The target is an acylphosphatase from Actinomycetes, with the sequence: MATLTSPAMGRGSASPPAACRRLATLPGVESKKVTVSGRVQGVYFRDTCRRMALAAGVRGWVRNRPDGTVQALFEGEPDAVEQMVAWAHTGPPQAAVSAVEVTSVPASDPVGFRVVG

The starting nanobody, numbered sequentially rather than by an antibody scheme, is: EVQLVESGGGVVQPGRSLRLSCAASGFIFSDYYMHWVRQAPGKGLEWIGNITIDGRPYYNPSLKSLVTISRDDSTNTLYLQMNSLRAEDTAIYYCARVEVTESGDTTRYTTKSWGKGTLVTVSS

The predicted pose of the binder on its target:
Amino acid sequence: MATLTSPAMGRGSASPPAACRRLATLPGVESKKVTVSGRVQGVYFRDTCRRMALAAGVRGWVRNRPDGTVQALFEGEPDAVEQMVAWAHTGPPQAAVSAVEVTSVPASDPVGFRVVG
Amino acid sequence: EVQLVESGGGVVQPGRSLRLSCAASGFIFSDYYMHWVRQAPGKGLEWIGNITIDGRPYYNPSLKSLVTISRDDSTNTLYLQMNSLRAEDTAIYYCARVEVTESGDTTRYTTKSWGKGTLVTVSS
Repeated sequence: MATLTSPAMGRGSASPPAACRRLATLPGVESKKVTVSGRVQGVYFRDTCRRMALAAGVRGWVRNRPDGTVQALFEGEPDAVEQMVAWAHTGPPQAAVSAVEVTSVPASDPVGFRVVG
Repeated sequence: EVQLVESGGGVVQPGRSLRLSCAASGFIFSDYYMHWVRQAPGKGLEWIGNITIDGRPYYNPSLKSLVTISRDDSTNTLYLQMNSLRAEDTAIYYCARVEVTESGDTTRYTTKSWGKGTLVTVSS
């Protein structure tokens, strides 16, 4: 589509060629923000999360929050994202997860998977 | 009273298969996500997998080829099939009940209760 020049408009706002449509619609892309409560800090949660996300091909980030929770963004193929969400219910062996909150969010196209705090 | 009772544990030889059951009562079983978790001697808890209310399982990638989780809502029973058992699969196996509540675009999962566990010993 000759009119698709704006980066802010690249997300599914037009009828692009098949390759552009695949990028713009990104069918099969899921993005979930996850907040994990319990004894979840100081137990290698973030490091384990990053290792598993990279192995599953999931993009995003993970961080400790000041309130004692761990928060992550998981973006990628739906089955891979849902597998990361499912893992978060238990976390690494030394964690004691009491609750998980999951929110569907718009795709943000993060690069790789990073520990960001 | 909510109860989760695991069964099917015991001593098995390496390479054999074993199916564990978790009998649930005291709640509407079909409304809950269920987890399988295990604890090897001297180790922390290890996630095996969970299963959604519509029966879709998700597994620990390191165990994915060895286990199958299923549920039978008509008998209020959760299952864990384990194949090609190895000595490192020796553990106490627990099931857990997860409450799911929704508010807007947010879903909250809370682990509400645990079973007492069943011991599996893989030994020749």

Each effect reported rests on a model's rating of a predicted interface, so structures and outcomes alike are computed, not measured.

The first trial, T111I in the binder's CDR3, is predicted to boost binding. Thr111 forms a backbone hydrogen bond with target Ser98, whereas Ile111 rests against target His89, whose ring may suit the larger nonpolar side chain. Elsewhere, binder His35 gains contact with target Ala86 and a hydrogen bond to His89, and binder Trp47 reaches target Gln83, while binder Asp105 loses its backbone bond to target Ser104. The variant becomes the parent sequence, on which further replacements are made.

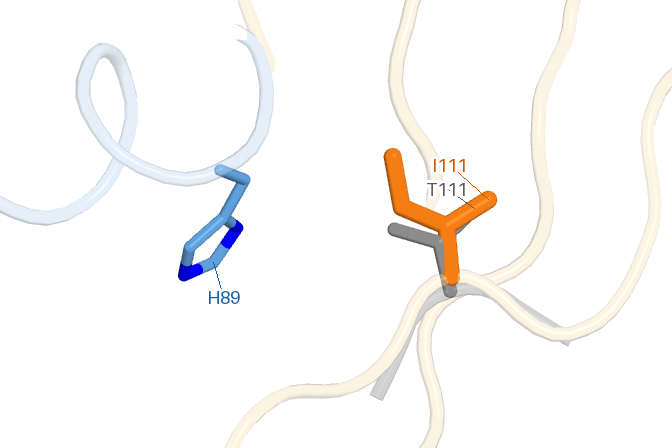
T111I beside target His89, with the old binder laid onto the new pose, the old side chain in gray, the new one in orange and the target in blue. In every panel, a dashed line is a polar contact in that particular model; the text goes by what most predictions agree on, which may be fewer bonds.

The second trial, E102R in CDR3, is predicted to be advantageous. Neither Glu102 nor Arg102 touches the target steadily, so the contacts do not explain the benefit of this charge reversal. Arg102 joins the parent sequence.

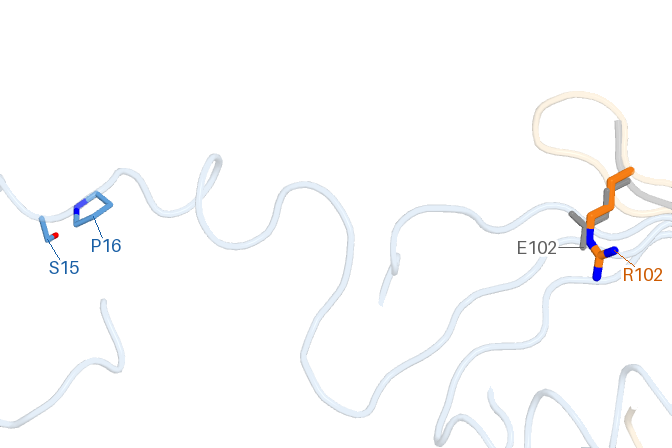
E102R, shown with target Ser15 and Pro16.

In the third trial, N50D in CDR2 is predicted to diminish binding sharply. Both side chains lie against target Ala86, and the variant even gains a backbone hydrogen bond between binder Leu45 and target Pro93. Since aspartate is nearly the same shape as asparagine, the likely cost is a negative charge held against a nonpolar residue, on a helix that already carries Asp79 and Glu82. Asn50 is kept.

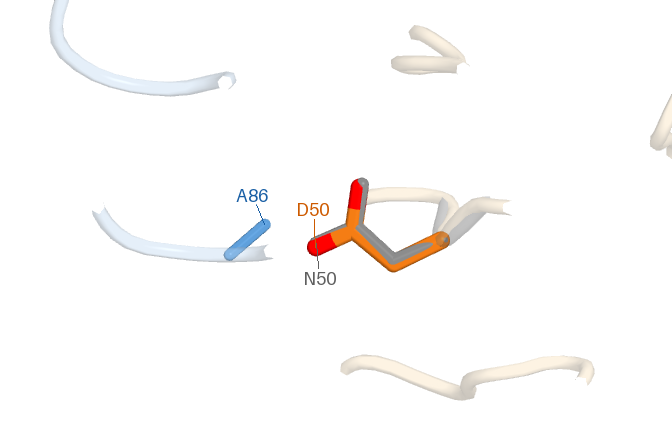
N50D beside target Ala86, with the old binder laid onto the new pose.

The fourth trial pairs R56N in CDR2 with T110Y in CDR3 and is predicted to be severely damaging. In the parent sequence, Arg56 forms a salt bridge with target Asp79 and Thr110 sits against target Ala99. The variant cannot be placed reliably on the target, so its contacts are unknown. Loss of the charge pair, crowding by the tyrosine ring, or both could be responsible, and neither replacement is retained.

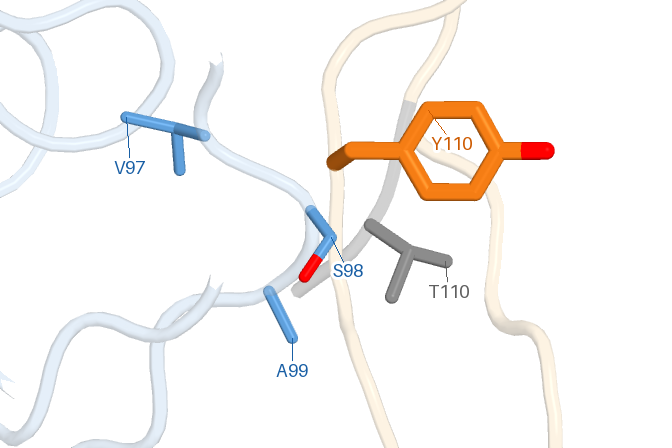
T110Y with target Val97, Ser98 and Ala99, the variant laid onto the earlier design's pose.

Y58R in CDR2, the fifth trial, is predicted to diminish binding greatly. Binder Tyr58 lies across Asp79, Glu82 and Gln83 of the target helix. Arginine keeps the latter two contacts but loses Asp79, while binder Pro61 gains contact with target Ala56. Although a positive charge might seem to suit this acidic patch, a flat, rigid ring apparently covers it better than a flexible chain. Tyr58 stays.

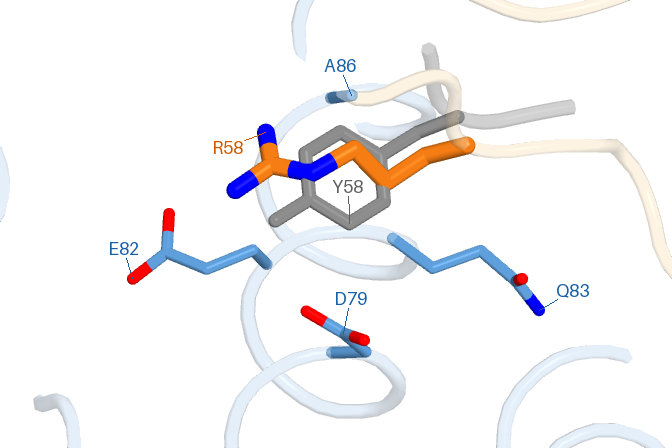
Y58R with target Asp79, Glu82, Gln83 and Ala86.

The sixth trial makes the CDR3 replacement Y109I, which is predicted to be highly damaging. Tyr109 contacts target His89 and Val102 while its backbone hydrogen-bonds to Val100, so it spans a helix and a strand. No dependable arrangement of the complex emerges with isoleucine. The shorter, branched side chain plausibly cannot fill the space that the ring occupies, and the parent sequence is unchanged.

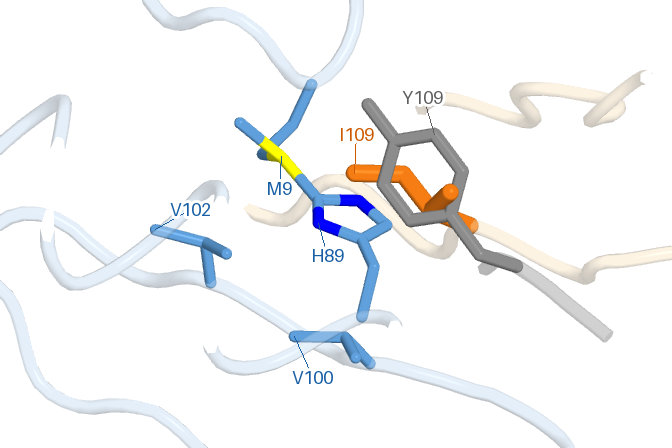
Y109I with target Met9, His89, Val100 and Val102.

Together, Y58F in CDR2 and R108Y in CDR3 are predicted to diminish binding in the seventh trial. Phe58 preserves the contacts with target Asp79, Glu82 and Gln83. Tyr108 still touches target Glu101, but lacks both the salt bridge that Arg108 makes to it and the contact with target Ala99. The lost charge pair is a plausible cause, although its effect cannot be separated from that of the missing hydroxyl at position 58. Both replacements are set aside.

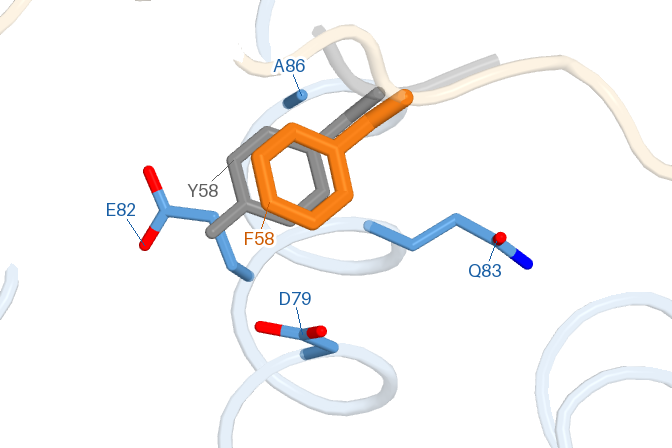
Y58F with target Asp79, Glu82, Gln83 and Ala86.

The eighth trial combines Y58R with its CDR2 neighbour Y59D and is predicted to be strongly damaging. Arg58 now touches only target Glu82, giving up Asp79 and Gln83. Asp59 makes a backbone hydrogen bond to Gln83, which Tyr59 only grazes. The result resembles that of Y58R alone, so Asp59 evidently offers no rescue, though its own effect is unresolved. The parent sequence stands.

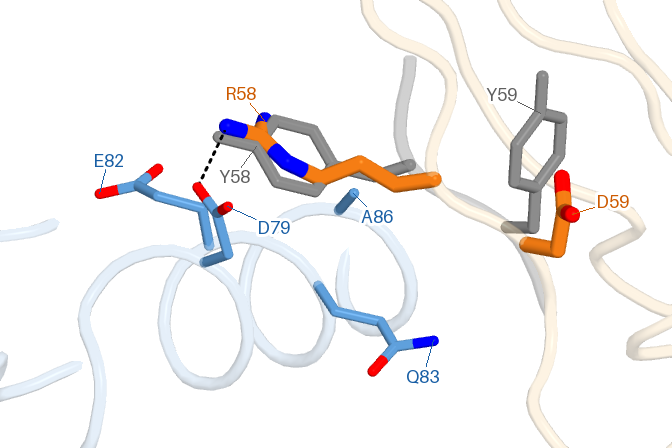
Y58R and Y59D with target Asp79, Glu82, Gln83 and Ala86.

In the ninth trial, Y33D in CDR1 and T101R in CDR3 are jointly predicted to boost binding. Neither binder position has a lasting contact with the target before or after. The new charges might influence loop conformation, but the contacts offer no explanation, and neither replacement can be credited alone. Both enter the parent sequence.

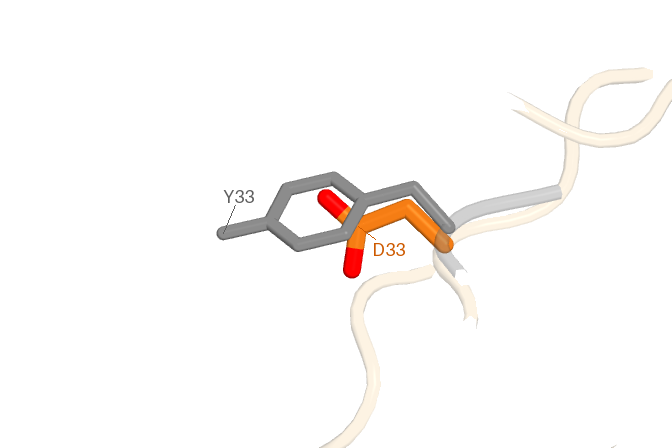
Y33D, with no target residue close enough to be drawn.

The tenth trial, H35N in CDR1 with Y58R in CDR2, is predicted to be damaging. His35 rests against target Ala86 and His89, whereas the smaller Asn35 only brushes His89 and Thr90. Tyr58, which in this parent sequence also hydrogen-bonds to target Asp79, gives way to an arginine that forms a salt bridge with Asp79 and still meets Glu82 and Gln83. The new charge pair appears insufficient to offset what the two positions lose, and the variant is dropped.

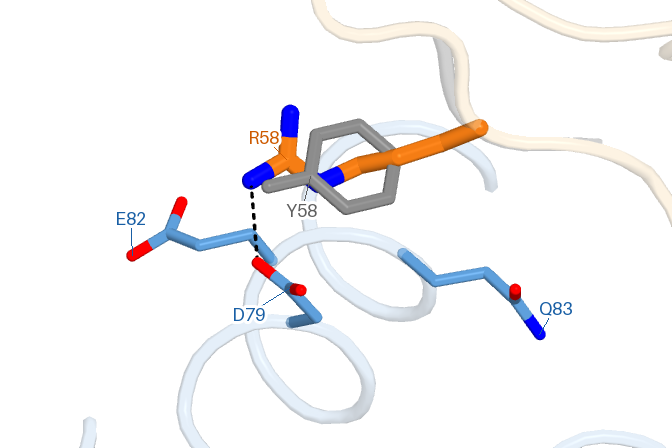
Y58R with target Asp79, Glu82 and Gln83.

T110L in CDR3, the eleventh trial, is predicted to diminish binding steeply. Thr110 fits against target Ala99, but with leucine the binder shifts, leaving Leu110 in only glancing contact with target Cys20. The salt bridge between binder Arg108 and target Glu101 also disappears. This position probably needs a compact side chain suited to an extended backbone, a reading consistent with the earlier variant containing T110Y. Thr110 is retained.

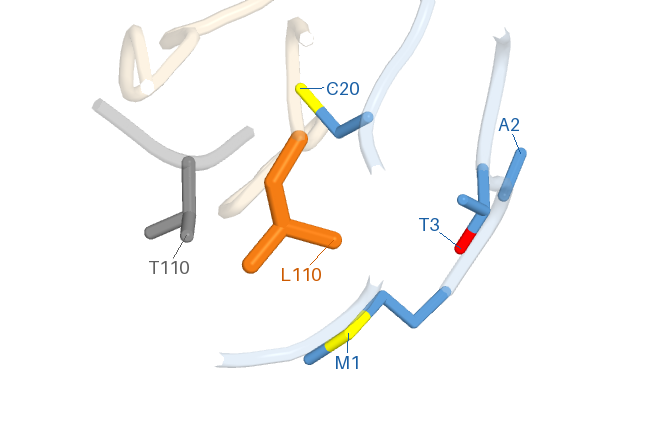
T110L with target Met1, Ala2, Thr3 and Cys20, the old binder laid onto the new pose.

The twelfth trial, Y109T in CDR3, is predicted to be severely damaging. Thr109 keeps the backbone pairing with target Val100 and the contact with His89, and adds hydrogen bonds to His89 and the Val100 backbone. However, it no longer reaches target Val102. Taken with Y109I, this suggests that the broad aromatic surface matters more than extra polar bonds. The parent sequence keeps Tyr109.

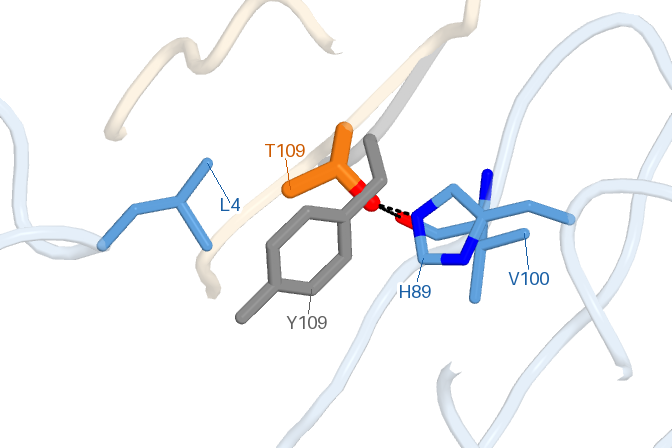
Y109T with target Leu4, His89 and Val100, the old binder laid onto the new pose.

In the thirteenth trial, the CDR1 replacement H35Y is predicted to diminish binding greatly. Tyr35 touches target His89 and hydrogen-bonds to it, but loses Ala86. Binder Trp47, Tyr58 and Val98 also lose their packing against target Gln83, Asp79 and His89, respectively. The larger ring may wedge the surfaces apart. Since asparagine makes only faint contact here, histidine may be close to the size that fits, and it is kept.

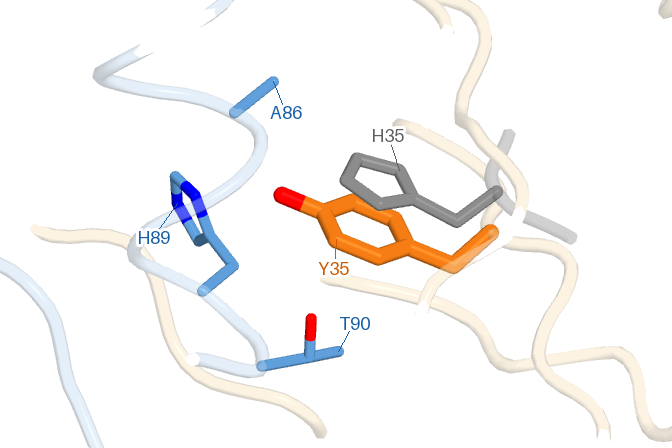
H35Y with target Ala86, His89 and Thr90.

The fourteenth trial introduces Y32D in CDR1 and I53R in CDR2, a pair predicted to be tolerated, with essentially no change in binding. Neither position engages the target consistently in either design, which may be why charged side chains are accommodated. With no advantage evident, the parent sequence remains as it is.

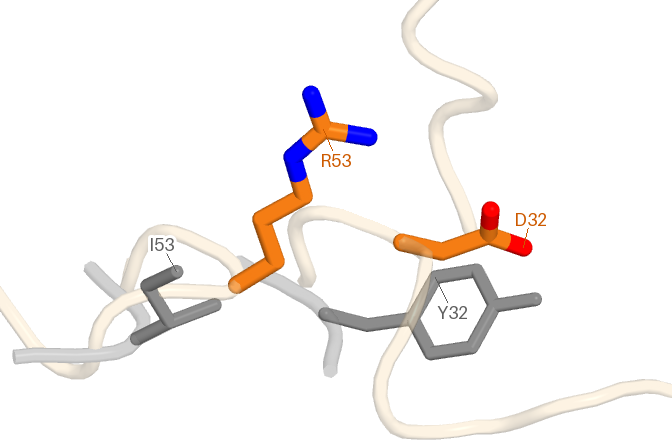
Y32D and I53R, with no target residue near enough to be drawn.

V98T in CDR3 is predicted to be damaging in the fifteenth trial. Binder Val98 sits against target His89, which Thr98 scarcely reaches. The two side chains are similar in shape, so exchanging a methyl group for a hydroxyl probably weakens a useful nonpolar contact with the ring. Val98 stays.

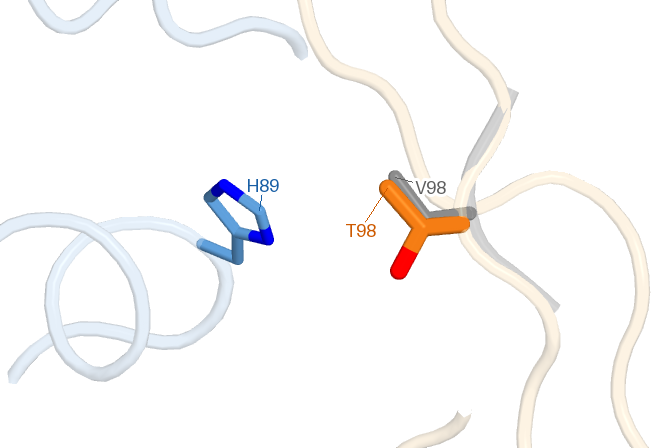
V98T beside target His89.

The sixteenth trial, D105G in CDR3, is predicted to leave binding about the same. Aspartate and glycine alike only skim target Val102 and Thr103, suggesting that this side chain contributes little at the edge of the interface. The replacement is not carried forward.

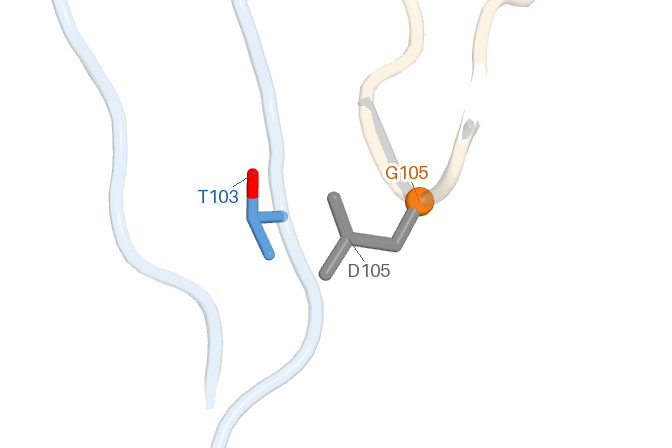
D105G beside target Thr103.

The best design overall is that of the ninth trial, carrying Y33D, T101R, E102R and T111I, which together are predicted to boost binding greatly over the start. Its interface is modelled with confidence, and its sequence is: EVQLVESGGGVVQPGRSLRLSCAASGFIFSDYDMHWVRQAPGKGLEWIGNITIDGRPYYNPSLKSLVTISRDDSTNTLYLQMNSLRAEDTAIYYCARVEVRRSGDTTRYTIKSWGKGTLVTVSS

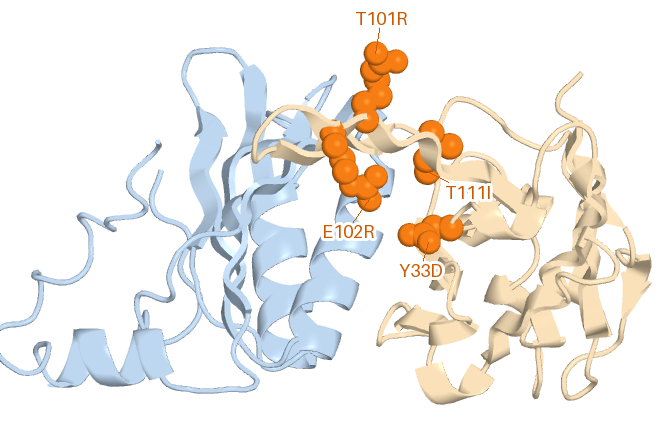
The whole final complex, with the target in pale blue, the binder in pale orange and the side chains that differ from the start as orange spheres.

The predictions favor a binder that holds both the target helix spanning Asp79 to Thr90 and the strand spanning Ser98 to Thr103. Target His89 is central, surrounded by binder His35, Val98, Tyr109 and Ile111. This cluster appears to prefer a modest ring at position 35, nonpolar side chains at 98 and 111, and a large aromatic residue at 109 that also reaches target Val102. Along the helix, the favored binder offers a broad framework Trp47, a neutral residue at 50, Tyr58 across target Asp79, Glu82 and Gln83, and a positive Arg56 opposite Asp79. Along the strand, binder Thr107 and Tyr109 pair through their backbones with target Val102 and Val100, a compact Thr110 meets Ala99, and Arg108 forms a salt bridge with Glu101. Neither of these arginines is tested alone.

The predictions disfavor a negative charge at binder position 50, extra bulk at 35 or 110, a polar side chain at 98, and loss of the ring at 58 or 109, even when a new hydrogen bond or salt bridge appears in exchange. They accommodate new charges best at loop positions outside the contact surface, and within that surface they favor preserving close packing.